Reading the interface of a nanobody designed against a RelE/ParE toxin

The target is a RelE/ParE family toxin of a type II toxin-antitoxin system, from Trichonephila, and the sequence may cover just one domain. The site is a patch of beta strands and their neighbouring loops.

Target: MYTIVYAKTARDIFSNLCGRQKDHLELTKEKLVEDPYRHSKPLKGKDHKGVRSARFGRHRILLRVDQEMSQVTIVGGDDRGRVYLH

Starting nanobody: QVKLEESGGGLVQAGRSLRLSCAASEHLSGFTALGWFRQAPGKERESVAVIQVIDDSTSYADSVKGRFTISRDNAKKTLYLQMNSLKPEDTAVYYCAASRAGYIIEKSWGQGTQVTVSS

Co-folded model of the target and the binder:
Amino acid sequence: MYTIVYAKTARDIFSNLCGRQKDHLELTKEKLVEDPYRHSKPLKGKDHKGVRSARFGRHRILLRVDQEMSQVTIVGGDDRGRVYLH
Amino acid sequence: QVKLEESGGGLVQAGRSLRLSCAASEHLSGFTALGWFRQAPGKERESVAVIQVIDDSTSYADSVKGRFTISRDNAKKTLYLQMNSLKPEDTAVYYCAASRAGYIIEKSWGQGTQVTVSS
């Protein structure tokens, strides 16, 4: 069981979601709490070591897993295929 | 850099209790997780207990559940590990750790305190 936290630079990345998009985000977070490795995939790219991606609709959550501390850190996300890491 | 300093270790008979303390140089609320880890001779370091700063939820290694309790005192900037019903198998160097979750996960470690449990 993992605890989800947001990186400081990623705190507001999904603040403009509403309705069904927000519901999909929360459902995806519940899956990540249960098993982040099962419900995410390694992010491709040479500069993204240790970053994983989970989809909800056309959006993605970018995350890191700290198994020792039982934490999932949301580090970024995208809309329509753009990836923003901060 | 955050400084973490463990204390409270020592030699103790099996069945007895010890309380470890970890003094931090910063407010504990600035971290995302705090934990106790241990390393016995010839073994890899293992997680013993973790507390999540956001909601104070706790997790424990199966070998210590029901015997050990992690807690913190924000005013004193101190993390604790109460260790009851100690067993020889609990003998290890115990480390305090604190993590900050950013784009990179930053973990800081104390120097460790020895706990030796004799039968």
């Amino acid at each position: 069981m993992y605890t989800i936290v947001y990186a400081k630079t990623a705190r507001d990345i999904f603040s403009n979601l509403c309705g069904r998009q927000k519901d999909h985000l929360e459902l995806t977070k519940e899956k990540l709490v249960e098993d982040p490795y099962r419900h995410s995939k390694p992010l491709k790219g040479k500069d993204h070591k240790g970053v994983r991606s989970a989809r909800f609709g056309r959006h993605r959550i970018l995350l890191r897993v700290d198994q020792e501390m039982s934490q999932v850190t949301i580090v970024g996300g995208d809309d329509r295929g753009r990836v923003y890491l901060h | 850099q955050v400084k973490l300093e463990e204390s409270g270790g020592g030699l103790v008979q099996a069945g007895r209790s010890l309380r470890l303390s970890c003094a931090a140089s910063e407010h504990l609320s600035g971290f995302t997780a705090l934990g106790w880890f241990r390393q016995a001779p010839g073994k890899e370091r293992e997680s013993v207990a973790v507390i999540q700063v956001i909601d104070d939820s706790t997790s424990y290694a199966d070998s210590v559940k029901g015997r050990f309790t992690i807690s913190r005192d924000n005013a004193k900037k101190t993390l604790y590990l109460q260790m009851n019903s100690l067993k020889p198998e609990d003998t290890a160097v115990y480390y305090c750790a604190a993590s900050r979750a950013g784009y990179i996960i930053e973990k800081s470690w104390g120097q460790g305190t020895q706990v030796t449990v004799s039968s």

Numbering runs sequentially along each chain, with no antibody scheme. At the start, the binder's Ala33, Phe37, Val50, Ser99 and Lys107 surround the target's Met69, while its Thr32 and Gln52 hydrogen-bond to the target's Gln71. All structures and binding effects here are computed, and none is measured. Each mutant is made from the best design so far, the incumbent, and compared with it.

1. Per the model, A101L probably impairs recognition of the target. In CDR3, Ala101 rests on the target's Thr73, whereas leucine meets Ala7 instead. The binder's Tyr103 also loses its backbone hydrogen bond to the target's Arg64 and its packing against Val75, suggesting that the extra bulk displaces the loop.

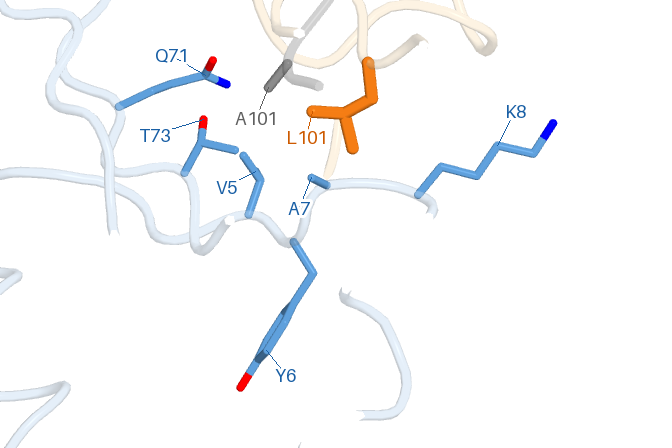
A101L with target Ala7 and Thr73; in the close-ups, the old side chain is gray, the new one orange and target residues blue. In every panel, a dashed line is a polar contact in that particular model; some don't hold up in repeat predictions, and the text doesn't count them.

2. The T32L/S99T mutant's affinity is estimated to be far below the incumbent's. Thr32 in CDR1 hydrogen-bonds to the target's Gln71, and Ser99 in CDR3 lies against Met69. The mutant has no reliable placement on the target. Leucine lacks threonine's hydroxyl, a plausible cost, but either change could be responsible.

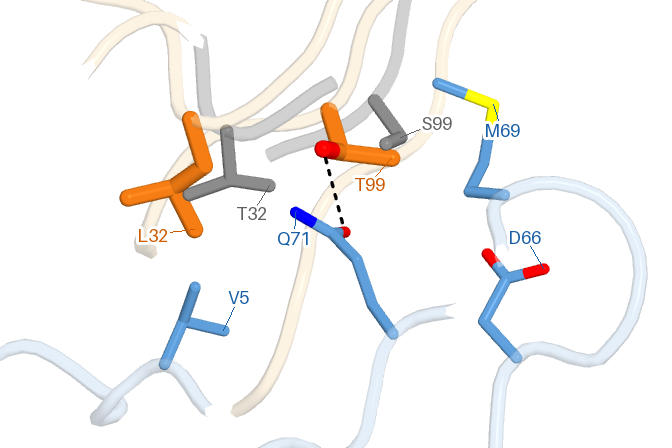
T32L and S99T with target Val5, Asp66, Met69 and Gln71.

3. For G102W with Y103I, predicted affinity is much lower. In CDR3, Gly102 only skims the target's Ala7, Thr73 and Val75, while Tyr103 covers Val75 and Leu85. No convincing complex emerges. Tryptophan may be too large here, though its effect cannot be separated from the loss of the tyrosine.

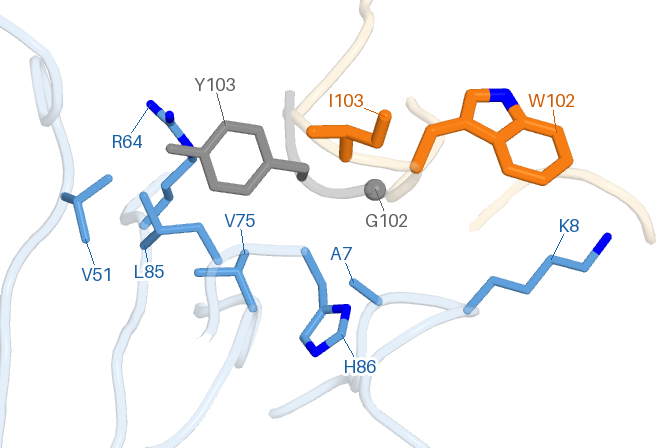
G102W and Y103I with target Ala7, Arg64, Val75 and Leu85.

4. With L34F and S99R, predicted binding goes up, and this becomes the incumbent. Where Ser99 simply lay against the target's Met69, arginine keeps that contact, forms a salt bridge with Asp66 and hydrogen-bonds to Gln71 and Thr73. CDR1 residue 34 only grazes Met69 before and after, so arginine is the likelier contributor, although it is not tested alone. The binder's Thr32 also gains the target's Val5, while its Ala101 leaves Thr73.

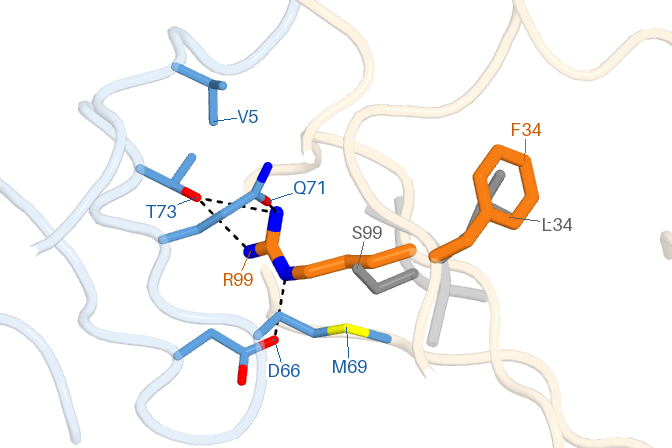
L34F and S99R with target Asp66, Met69, Gln71 and Thr73.

5. The Q52K/I105R mutant is expected to bind far less tightly than the incumbent. Gln52 in CDR2 sits on the target's Thr3 and hydrogen-bonds to Gln71 and the Met69 backbone. Ile105 in CDR3 leans on the target's Arg64 and Asp66. The mutant's position is uncertain, but lysine cannot accept hydrogen bonds as glutamine does, and the new arginine might repel Arg64.

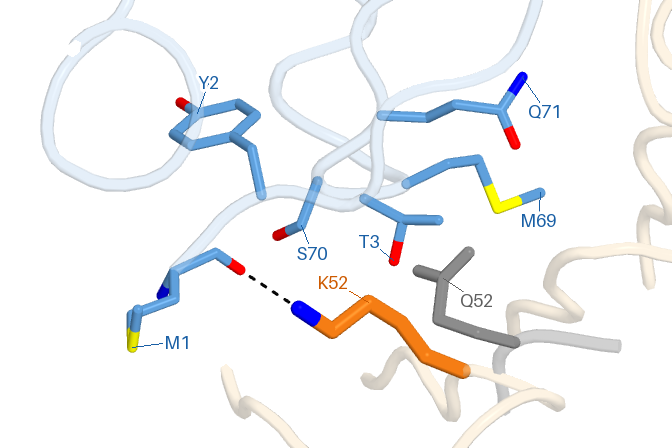
Q52K with target Thr3, Met69, Ser70 and Gln71.

6. The F34L/Q52N form is predicted to grip the target less tightly. Restoring leucine leaves the faint contact with the target's Met69 as it was. Asn52 hydrogen-bonds to the target's Thr3 but gives up glutamine's bonds to Gln71 and the Met69 backbone. The shorter amide probably cannot reach them, though F34L may contribute to the drop.

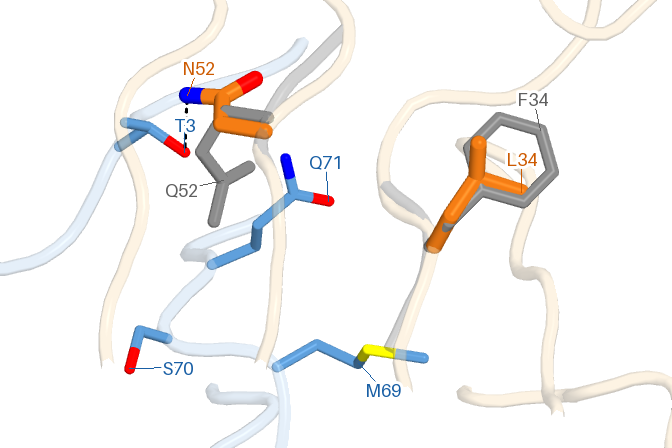
F34L and Q52N with target Thr3, Met69 and Gln71.

7. According to the model, A33S severely impairs recognition. Ala33 in CDR1 tucks against the target's Met69 and Gln71, and with serine there is no trustworthy binding arrangement. Since this is a lone change, the position looks sensitive, perhaps because a hydroxyl is costly to bury beside methionine.

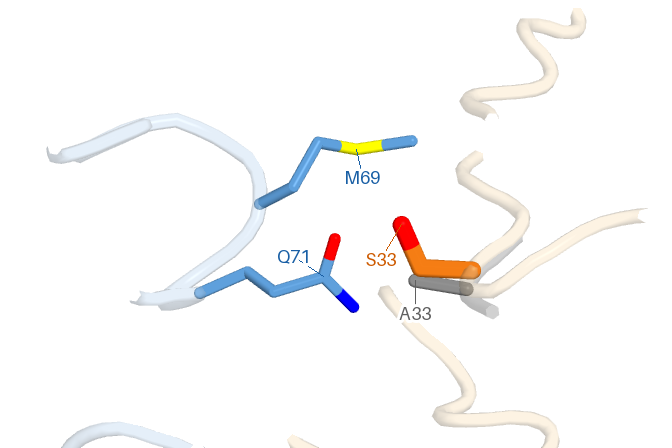
A33S with target Met69 and Gln71.

8. The A97N/A101L mutant's affinity is estimated to fall far short of the incumbent's. Ala97, at the base of CDR3, brushes the target's Met69, and Ala101 now rests on Val5. The model cannot place this mutant with confidence. A101L was already unfavourable in an earlier background, so asparagine's share is unclear.

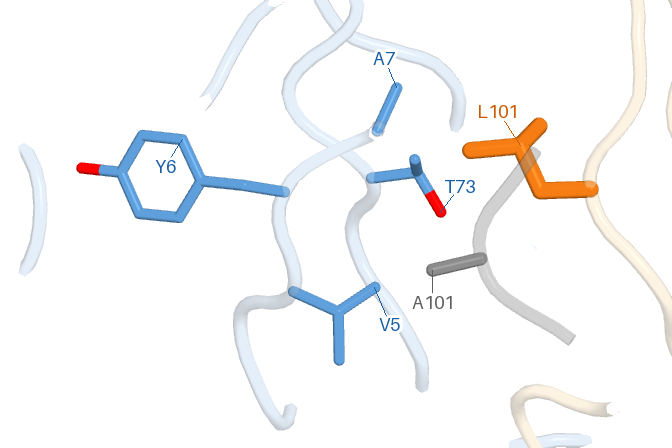
A101L with target Val5, Ala7 and Thr73.

9. For T32S with D55N, predicted affinity is higher, giving a new incumbent. Ser32 keeps threonine's hydrogen bonding to the target's Gln71 but drops the Val5 contact, and the binder's Gln52 now also packs against Gln71. Residue 55 in CDR2 makes no lasting target contact in either form. The contacts do not clearly explain the gain or say which change supplies it.

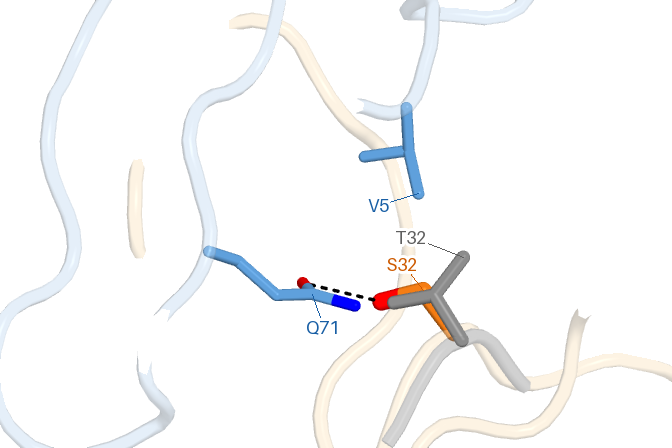
T32S with target Val5 and Gln71.

10. With F34V, predicted binding stays put, and Phe34 is retained. Valine, like phenylalanine, hardly reaches the target's Met69, and the binder's Ala33 regains packing against the target's Gln71. An aromatic ring seems unnecessary at position 34.

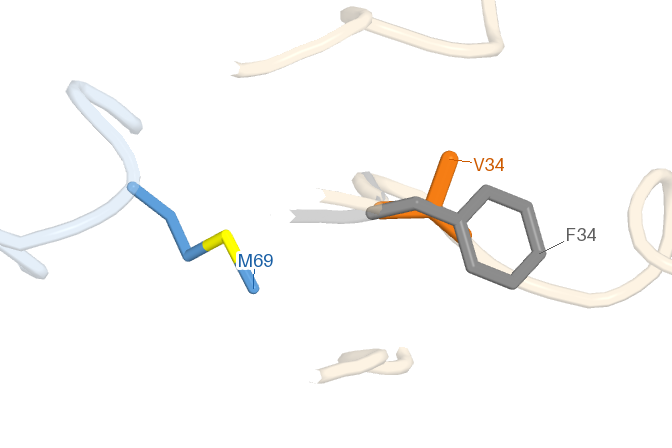
F34V with target Met69.

11. Taken alone, A97D is expected to bind far less tightly than the incumbent. Alanine sits at the fringe of the target's Met69, and the aspartate mutant finds no dependable binding position. A charged group larger than alanine's methyl probably fits poorly in this sheltered spot.

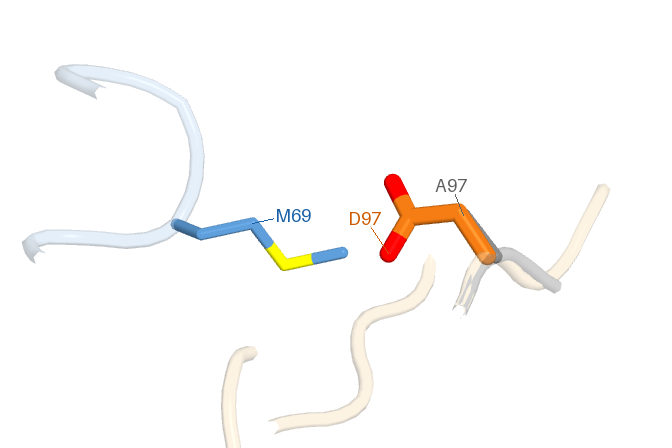
A97D, laid onto the earlier design's pose, with target Met69.

12. The F34K/K107R form has a much weaker predicted grip. Lys107 in CDR3 forms salt bridges with the target's Asp66 and Glu68 and lies against Met69, which Phe34 merely grazes. No credible complex results. Arginine preserves the charge, whereas residue 34 usually points into a nanobody's core, so lysine there is a reasonable but unproven suspect.

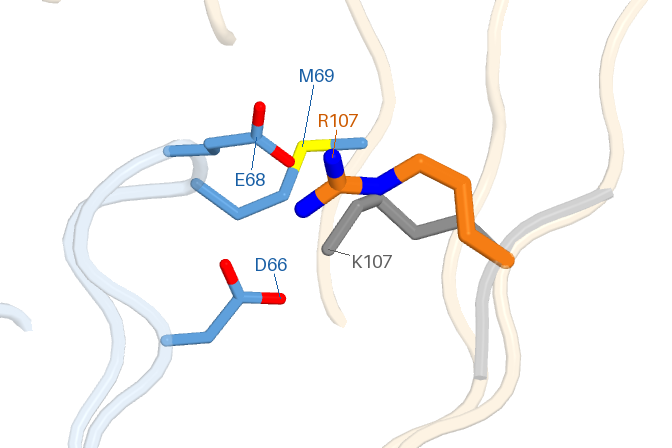
K107R, laid onto the earlier design's pose, with target Asp66, Glu68 and Met69.

13. Per the model, A97I probably weakens recognition. Isoleucine makes fuller contact with the target's Met69 than alanine does, but the binder's Lys107 loses that residue, and its framework Ser47 loses a hydrogen bond to the target's Glu68 backbone. The added bulk seems to nudge this target loop out of its seat.

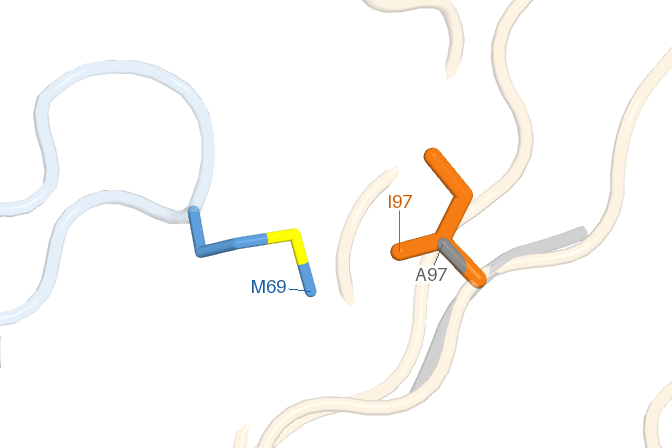
A97I with target Met69.

14. The G35I/A97L mutant's affinity is estimated to be far lower than the incumbent's. The binder's Gly35 and Ala97 both border the target's Met69 with little direct contact, and enlarging them leaves no well-supported placement. Together they may fill the space that the methionine needs.

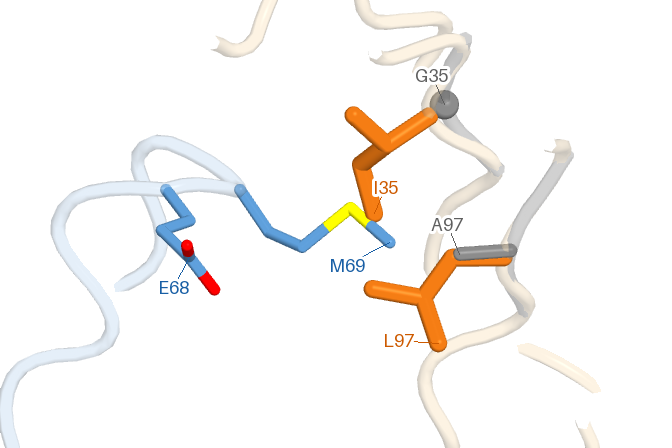
G35I and A97L, laid onto the earlier design's pose, with target Glu68 and Met69.

15. For G102A, predicted affinity is similar to the incumbent's, so glycine stays. Alanine skims the target's Ala7, Thr73 and Val75 just as glycine does, and the binder's Ala33 picks up the target's Gln71. There appears to be room for a methyl but no reward for it.

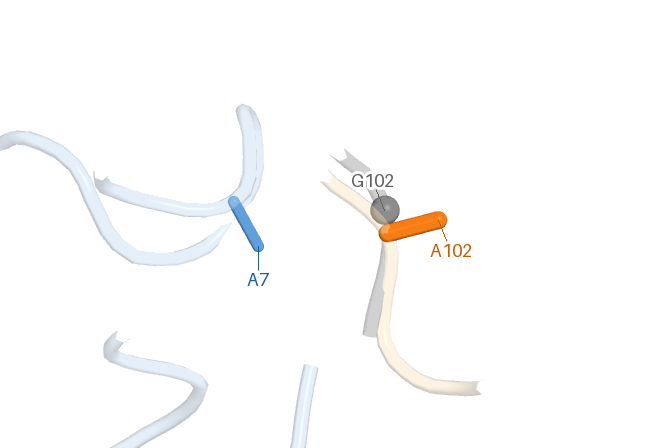
G102A with target Ala7.

16. With K107Y, predicted binding goes up, and the mutant becomes the incumbent. Lysine's salt bridges to the target's Asp66 and Glu68 disappear, as does its packing on Glu68. Tyrosine instead hydrogen-bonds to Asp66 and lies against both Asp66 and Met69. A rigid ring that shields methionine while offering a hydroxyl may be worth more than exposed charge pairs.

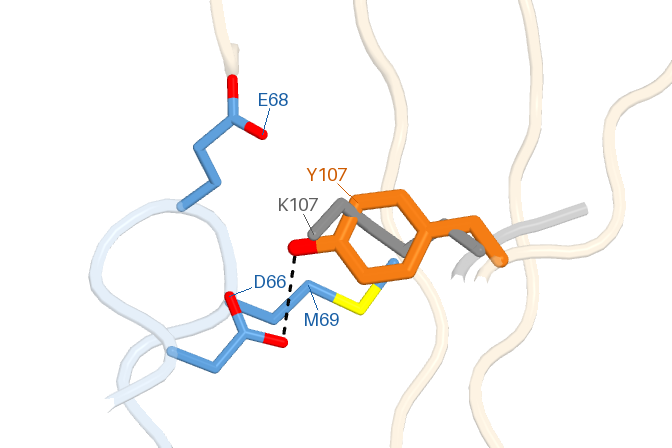
K107Y with target Asp66, Glu68 and Met69.

17. The S57G/Y103V mutant is expected to bind about as tightly as the incumbent, and neither change is kept. In CDR2, glycine gives up Ser57's marginal contact with the target's Thr3. Val103 loses tyrosine's contact with the target's Leu85 but keeps Val75, His86 and the backbone hydrogen bond to Arg64. The binder's Ala101 also leaves the target's Val5. The ring at 103 looks dispensable, at least in this pairing.

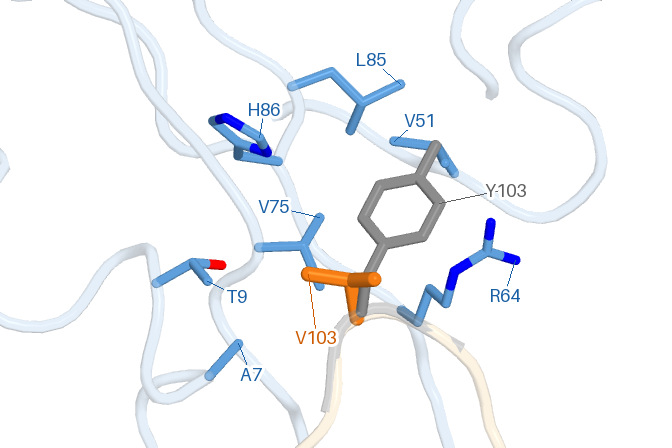
Y103V with target Arg64, Val75, Leu85 and His86.

The best design overall is mutant 16, carrying T32S, L34F, D55N, S99R and K107Y. Its modelled interface is confident, and it is predicted to bind far better than the starting nanobody.

Final sequence: QVKLEESGGGLVQAGRSLRLSCAASEHLSGFSAFGWFRQAPGKERESVAVIQVINDSTSYADSVKGRFTISRDNAKKTLYLQMNSLKPEDTAVYYCAARRAGYIIEYSWGQGTQVTVSS

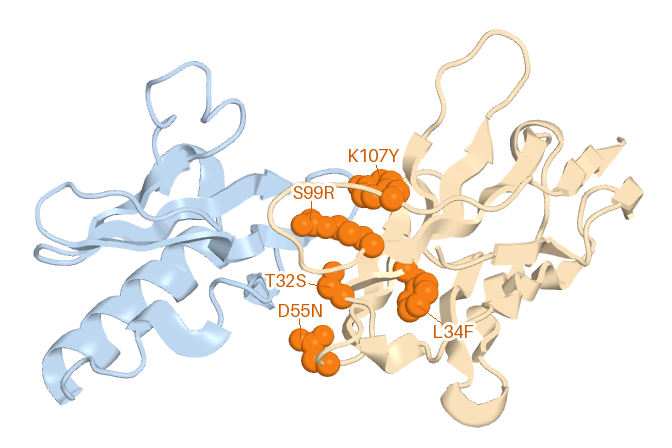
The whole final complex, with the target pale blue, the binder pale orange and side chains that differ from the start as orange spheres.

The predictions favor a binder that cradles the target's Met69. Binder residues Ala33, Phe37, Val50, Arg99 and Tyr107 line that hollow, with small Gly35 and Ala97 apparently leaving room. The target's Asp66 is well served by the long, positive Arg99 and a hydrogen-bonding aromatic at 107, and its Glu68 backbone by the binder's Ser47. For the target's Gln71, the favored partners are a small hydroxyl residue at 32 and glutamine at 52, which also reaches the Met69 and Ser70 backbone.

Further along CDR3, the predictions favor a small residue at 101 and a residue 103 that covers the target's Val75 while its backbone bonds to Arg64, with Ile105 alongside. Position 34 accepts valine as readily as phenylalanine, and 102 accepts alanine. They argue against serine at 33, larger or charged residues at 97 and leucine at 101. Shortening Gln52 or putting a charge at 34 or 52 also looks risky, though that evidence comes only from paired changes.